Antibody design against a PBP superfamily domain protein from Pelotomaculum

Target sequence: MLVNLVYREQGLILGEGNPKNIRSLEDLARPGLTFVNRQRGSGTRILLDYRLAELGVDTDIIHGYDHEEYTHMAVAAAVKAGAADVGLGIRAAAQALGLKYIGIAQERYDLCIPAEYFDTPYIQRLLEVVSLYDLRDCGKVMWQS

Starting antibody Fv, numbered sequentially along each chain: VH: QVQLVQSGAEVKKPGSSVKVSCKASGGSSRLGTISWVRQAPGQGLEWMGWILASVGRTNYAQKFQGRVIITADESSNTAYMELNSLKSEDTAVYYCAKTPTPSETPDGVFLRGAFGIWGQGTMVTVSS VL: DIVLTQTPLSLPVSLGDQASISCRSSQSVVDKKGNTLLHWYLQKPGQSPKLLIYKVSNRLSGVPDRFSGSGSGTDFTLKISRVEAEDLGVYFCSQLGKDSRITFGAGTKLELK

All the complexes described here were computer models, and every binding outcome is a prediction drawn from them, not a measurement.

The first step, heavy-chain R57K, was predicted to impair binding severely. In the starting design, Arg57 in CDR-H2 hydrogen-bonded to the backbone of target Ala29 and Ile61 and rested against Pro31 and Ile61. The lysine variant could not be placed reliably on the target, so its contacts are unknown. Lysine keeps the positive charge but ends in a single amino group, which suggests that charge alone could not replace the broad, flat guanidinium group that bridged separate stretches of target backbone. The starting design remained the current lead.

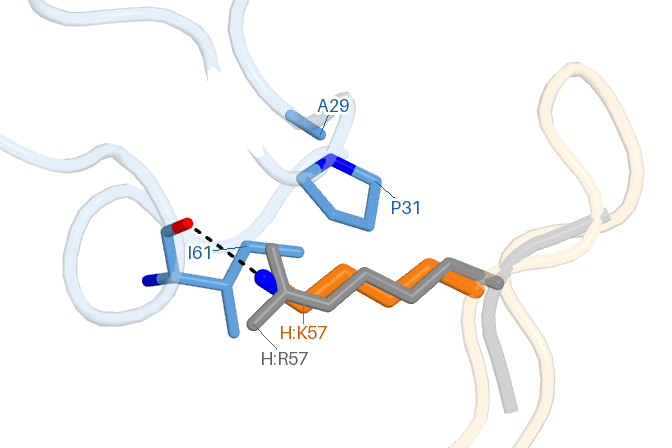
Heavy-chain R57K beside target Ala29, Pro31 and Ile61, with the old side chain in gray, the new one in orange and the target's residues in blue. The close-ups each come from a single predicted structure, whose polar contacts are dashed; some don't hold up in repeat predictions, and the text doesn't count them.

Heavy-chain P102M, in CDR-H3, was predicted to be strongly deleterious. Pro102 lay against Tyr50, Ala53 and Glu54 on a target helix, whereas the methionine variant produced no trustworthy complex. Proline offers a compact nonpolar surface and also restricts the backbone of its loop. Methionine is nonpolar too, but long and flexible, and it may have lost both the close fit and the restraint. The swap was dropped.

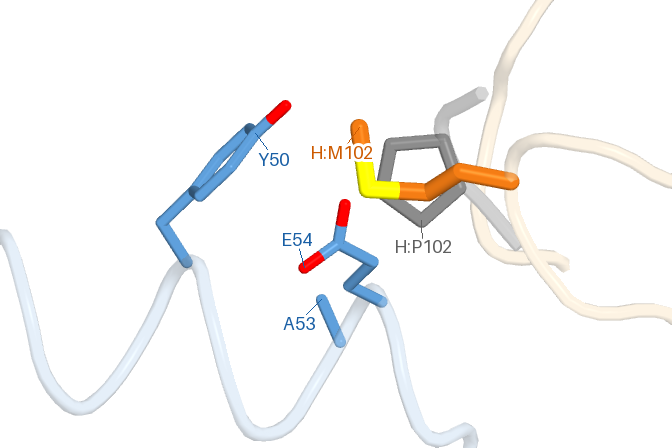
Heavy-chain P102M with target Tyr50, Ala53 and Glu54.

At the same position, heavy-chain P102K was predicted to impair binding. Lys102 still touched target Tyr50 and Ala53, but it lost proline's contact with Glu54 and formed no salt bridge to it. The effects spread to other heavy-chain residues: Thr101 lost its hydrogen bond to target Glu54, Ser103 lost its backbone hydrogen bond to the same residue, and Thr33 let go of the backbone of target Gly56. A new hydrogen bond from heavy-chain Ser54 to target Glu26, and new packing of heavy-chain Thr101 and Phe110 against Gly56, evidently did not compensate. Proline probably held its neighbors in position for their polar contacts, and it stayed in the current lead.

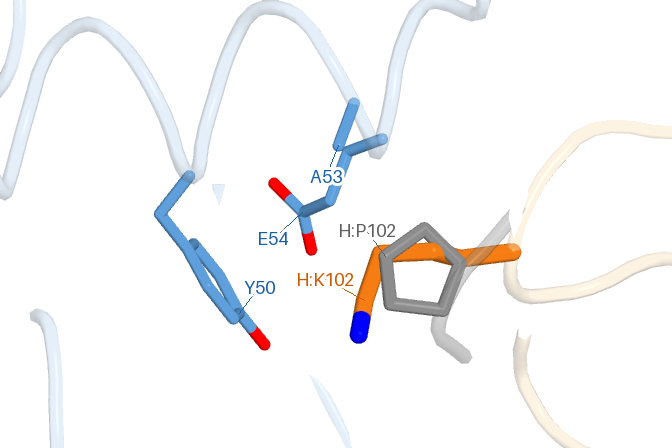
Heavy-chain P102K shown against Tyr50, Ala53 and Glu54 of the target.

A large loss of binding was predicted for heavy-chain T33I. Thr33 in CDR-H1 hydrogen-bonded to the backbone of Gly56, in the target loop that follows the helix carrying Glu54. With isoleucine, the modeling did not settle on a dependable arrangement of the partners. Isoleucine is branched like threonine but larger and without a hydroxyl, so it probably removed the hydrogen bond while crowding a close approach to the target backbone. Thr33 was retained.

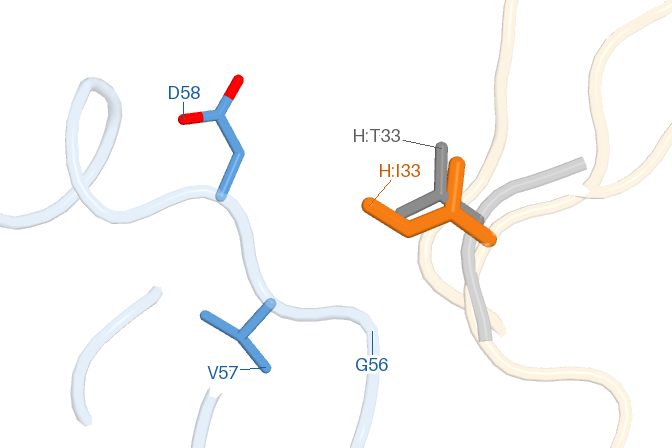
Heavy-chain T33I near target Gly56, Val57 and Asp58.

The next step, heavy-chain R57L, was predicted to be deleterious. Leucine preserved arginine's packing against target Pro31 and Ile61, but its hydrocarbon side chain could not make the hydrogen bonds to the backbone of Ala29 and Ile61. With the packing intact and no other change in contacts, those bonds are the likeliest explanation for the loss. The current lead kept its arginine.

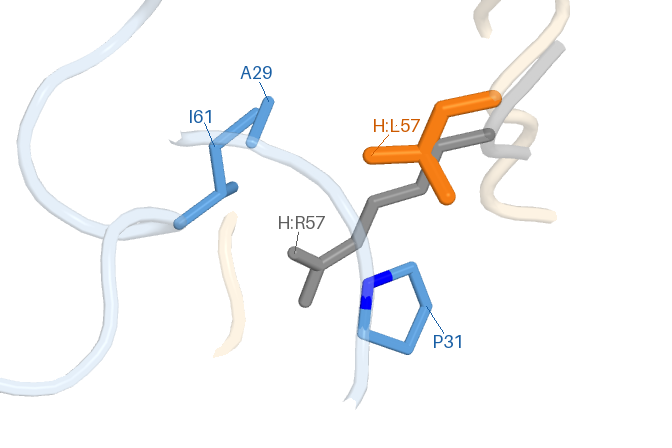
Heavy-chain R57L with target Ala29, Pro31 and Ile61.

Heavy-chain P102H was predicted to impair binding sharply. Proline's fit against target Tyr50, Ala53 and Glu54 gave way to a model too uncertain to interpret. A polar aromatic ring had now failed here alongside a flexible nonpolar chain and a charged one. All were larger than proline and all freed the loop backbone, so bulk, lost rigidity or both could have been responsible. This swap was also set aside.

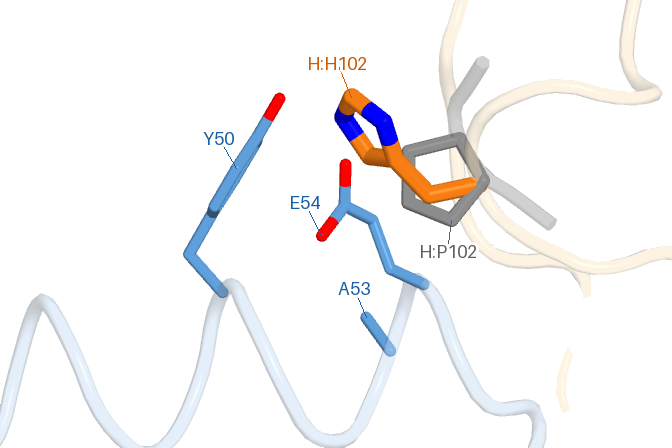
Heavy-chain P102H next to target Tyr50, Ala53 and Glu54.

Elsewhere in CDR-H3, heavy-chain F110Y was predicted to improve binding. Tyrosine packed against target Ala53 just as phenylalanine had, and its added hydroxyl made no evident hydrogen bond to the target. The differences lay elsewhere: light-chain Ser100 gained a hydrogen bond to target Asp58, while heavy-chain Arg57 stopped packing against Ile61 but kept its bonds to the target backbone. A small shift in how the antibody sat may have helped, although the contacts at position 110 do not explain the gain. The Tyr110 variant became the current lead.

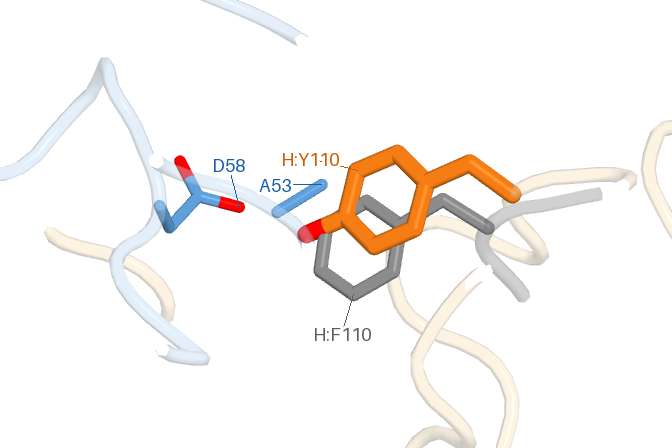
Heavy-chain F110Y with target Ala53 and Asp58.

On that background, heavy-chain R57M was predicted to be deleterious. Arginine had been hydrogen-bonding to the backbone of target Ala29 and Ile61 and touching Pro31. Methionine reached Ala29 and Ile61, but only packed against them, and the Pro31 contact disappeared. Taken with the lysine and leucine results, this suggested that neither length, charge nor nonpolar contact could stand in for arginine's hydrogen-bonding geometry. The current lead was unchanged.

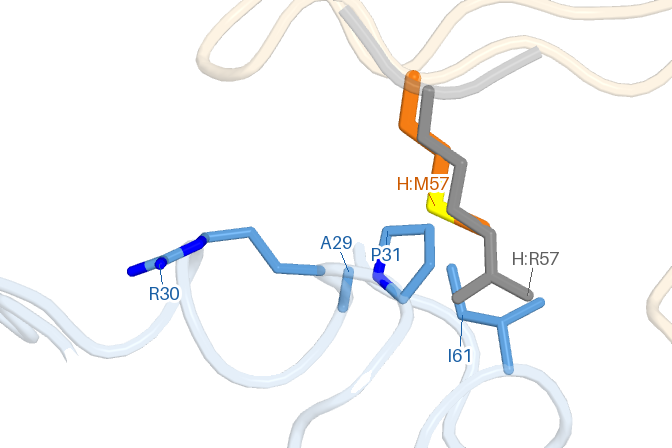
Heavy-chain R57M among target Ala29, Arg30, Pro31 and Ile61.

For heavy-chain S103H, the predicted effect was strongly deleterious. Ser103 in CDR-H3 engaged target Glu54 through both its backbone and its side-chain hydroxyl, and the histidine variant yielded no credible binding orientation. Histidine can donate a hydrogen bond, but its ring is much larger and places the donor farther from the backbone. It probably could not fit where serine held the glutamate at such short range, and Ser103 stayed.

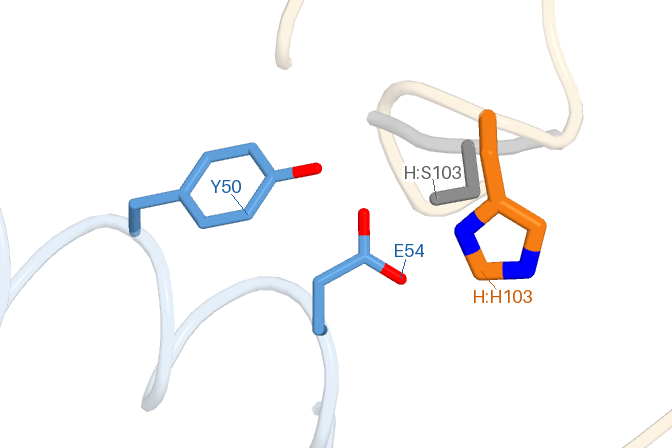
Heavy-chain S103H, with the variant laid onto the earlier design's pose, beside target Tyr50 and Glu54.

Heavy-chain V55P, in CDR-H2, was predicted to be neutral. In the current lead, Val55 packed against target Glu26 and Arg30. Proline kept the Arg30 contact and exchanged Glu26 for Ala29, while heavy-chain Arg57 regained its packing against target Ile61. One small nonpolar residue seemed to serve about as well as another on this surface, and the swap was not carried forward.

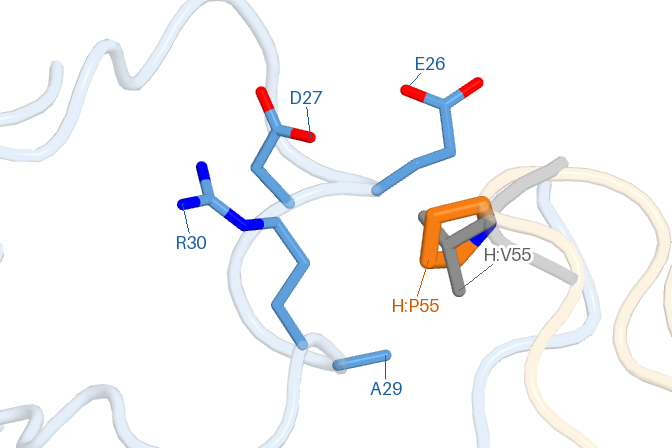
Heavy-chain V55P with target Glu26, Asp27, Ala29 and Arg30.

Light-chain K32H was likewise predicted to leave binding about the same. Lys32 in CDR-L1 lay against target Asp66 and formed a salt bridge with it, whereas the shorter, mostly uncharged histidine only grazed Arg40, Asp60 and Asp66. Giving up the salt bridge had no clear cost, perhaps because an ion pair exposed to water often contributes little. The current lead kept Lys32.

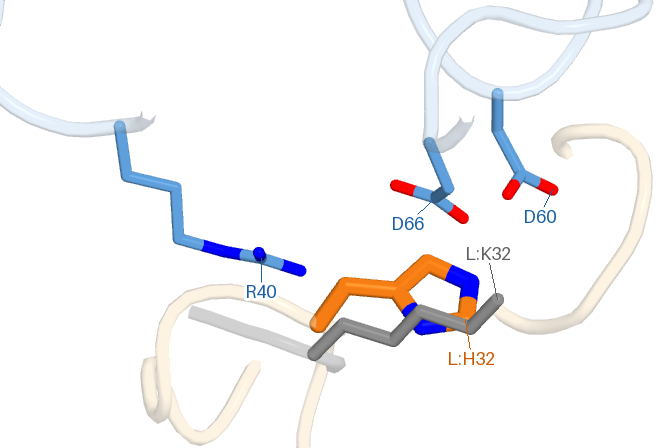
Light-chain K32H near target Arg40, Asp60 and Asp66.

In CDR-L3, light-chain S100L was predicted to be neutral. Serine touched target Asp58 and hydrogen-bonded to it. Leucine gave up that bond and instead packed against Asp60 and Ile61, while heavy-chain Arg57 lost its contact with target Pro31. The added packing may have roughly balanced the losses, which would mean that the serine's bond to Asp58 was replaceable. Ser100 remained in place.

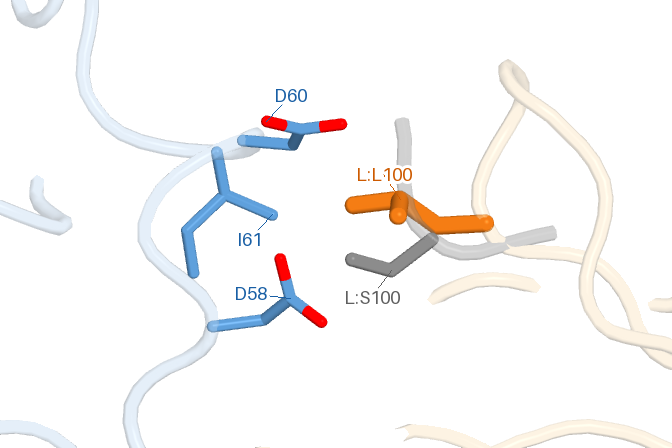
Light-chain S100L with target Asp58, Asp60 and Ile61.

Heavy-chain V55I was predicted to be beneficial. Isoleucine kept valine's contacts with target Glu26 and Arg30 and also reached Ala29, covering the patch that valine and proline had each covered only in part on this background. The gain came even though the antibody's own heavy-chain Arg30 lost a salt bridge to target Glu26. The extra carbon probably filled the space more completely, packing against the alanine and the nonpolar stems of the charged side chains. Ile55 joined Tyr110 in the current lead.

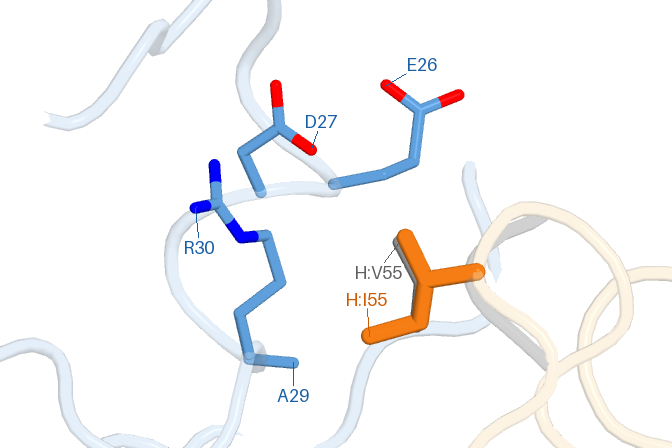
Heavy-chain V55I against target Glu26, Asp27, Ala29 and Arg30.

Heavy-chain R112V was predicted to impair binding heavily. Arg112 in CDR-H3 formed a salt bridge with target Asp58, and with valine in its place no convincing complex emerged. Short, uncharged valine can neither match arginine's reach nor pair with a carboxylate, so it probably left the acidic loop without an important partner, although a change in the shape of CDR-H3 is also possible. Arg112 was kept.

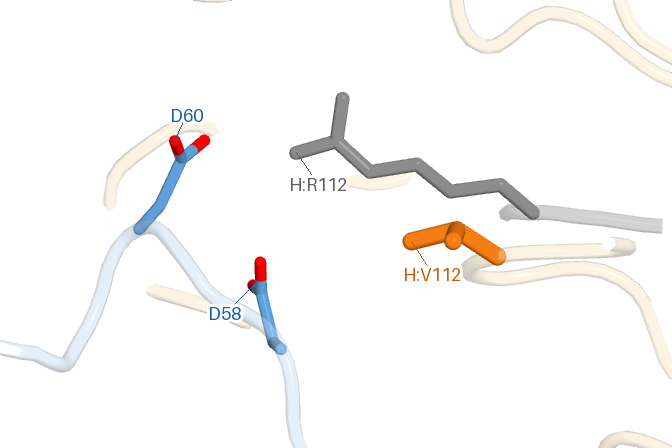
Heavy-chain R112V with target Asp58 and Asp60.

Light-chain L96R, in CDR-L3, was predicted to improve binding. Leucine had made only glancing contact with target Asp58, whereas arginine packed against it and formed salt bridges with Asp58 and Asp60. Heavy-chain Arg112 also gained packing against Asp58, and light-chain Ser100 gained a hydrogen bond to Asp60. Light-chain Asp99 lost a backbone hydrogen bond to Asp60, but also escaped the repulsion of that nearby negative charge. On the debit side, light-chain Lys33 lost a salt bridge to target Asp49 and came close to the positively charged Arg45. Better charge matching around the acidic loop most likely outweighed these costs, and the swap was adopted.

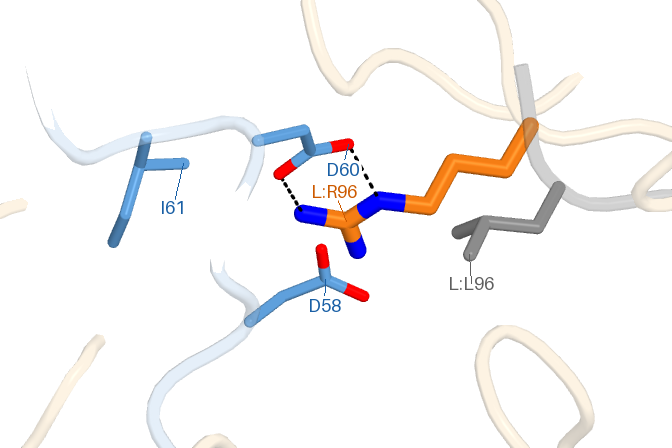
Light-chain L96R beside target Asp58, Asp60 and Ile61.

The best design overall combined heavy-chain V55I/F110Y with light-chain L96R. It was predicted to bind far better than the starting antibody, and its interface was modeled with confidence.

Final sequence: VH: QVQLVQSGAEVKKPGSSVKVSCKASGGSSRLGTISWVRQAPGQGLEWMGWILASIGRTNYAQKFQGRVIITADESSNTAYMELNSLKSEDTAVYYCAKTPTPSETPDGVYLRGAFGIWGQGTMVTVSS VL: DIVLTQTPLSLPVSLGDQASISCRSSQSVVDKKGNTLLHWYLQKPGQSPKLLIYKVSNRLSGVPDRFSGSGSGTDFTLKISRVEAEDLGVYFCSQRGKDSRITFGAGTKLELK

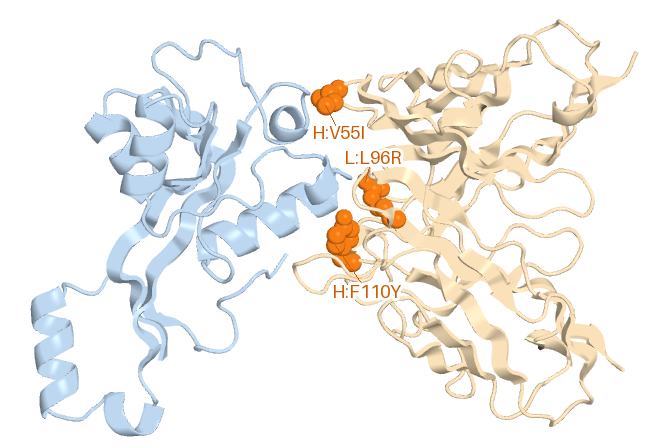
The whole final complex, with the target in pale blue, the antibody in pale orange and the side chains that differ from the start as orange spheres.

The predictions favored a binder that gripped the target from Tyr50 to Ile61, together with the patch from Glu26 to Pro31. The acidic loop at Asp58 and Asp60 called for long, positive side chains, supplied by heavy-chain Arg112 and light-chain Arg96. The backbone of target Ala29 and Ile61 was best served by arginine at heavy-chain 57, and that of Gly56 by the small hydroxyl-bearing heavy-chain Thr33. Along the helix carrying Glu54, the models favored compact, rigid heavy-chain Pro102 between the hydrogen-bonding Thr101 and Ser103, with Tyr110 against target Ala53. Target Glu26, Ala29 and Arg30 suited a branched nonpolar residue at heavy-chain 55, preferably isoleucine. Heavy-chain Trp50 and Leu52 packed against target Ile61 and Val57, but their importance was not tested.

The changes to avoid, according to the predictions, were bulkier residues at heavy-chain 33, 102 and 103, lysine or nonpolar substitutes for heavy-chain Arg57, and loss of the long, charged side chain at heavy-chain 112. Light-chain 32 and 100 each tolerated the one swap tried. The predicted gains came from modestly enlarging side chains that already packed against the target, and from placing a positive charge where a nonpolar residue had hardly engaged the acidic loop.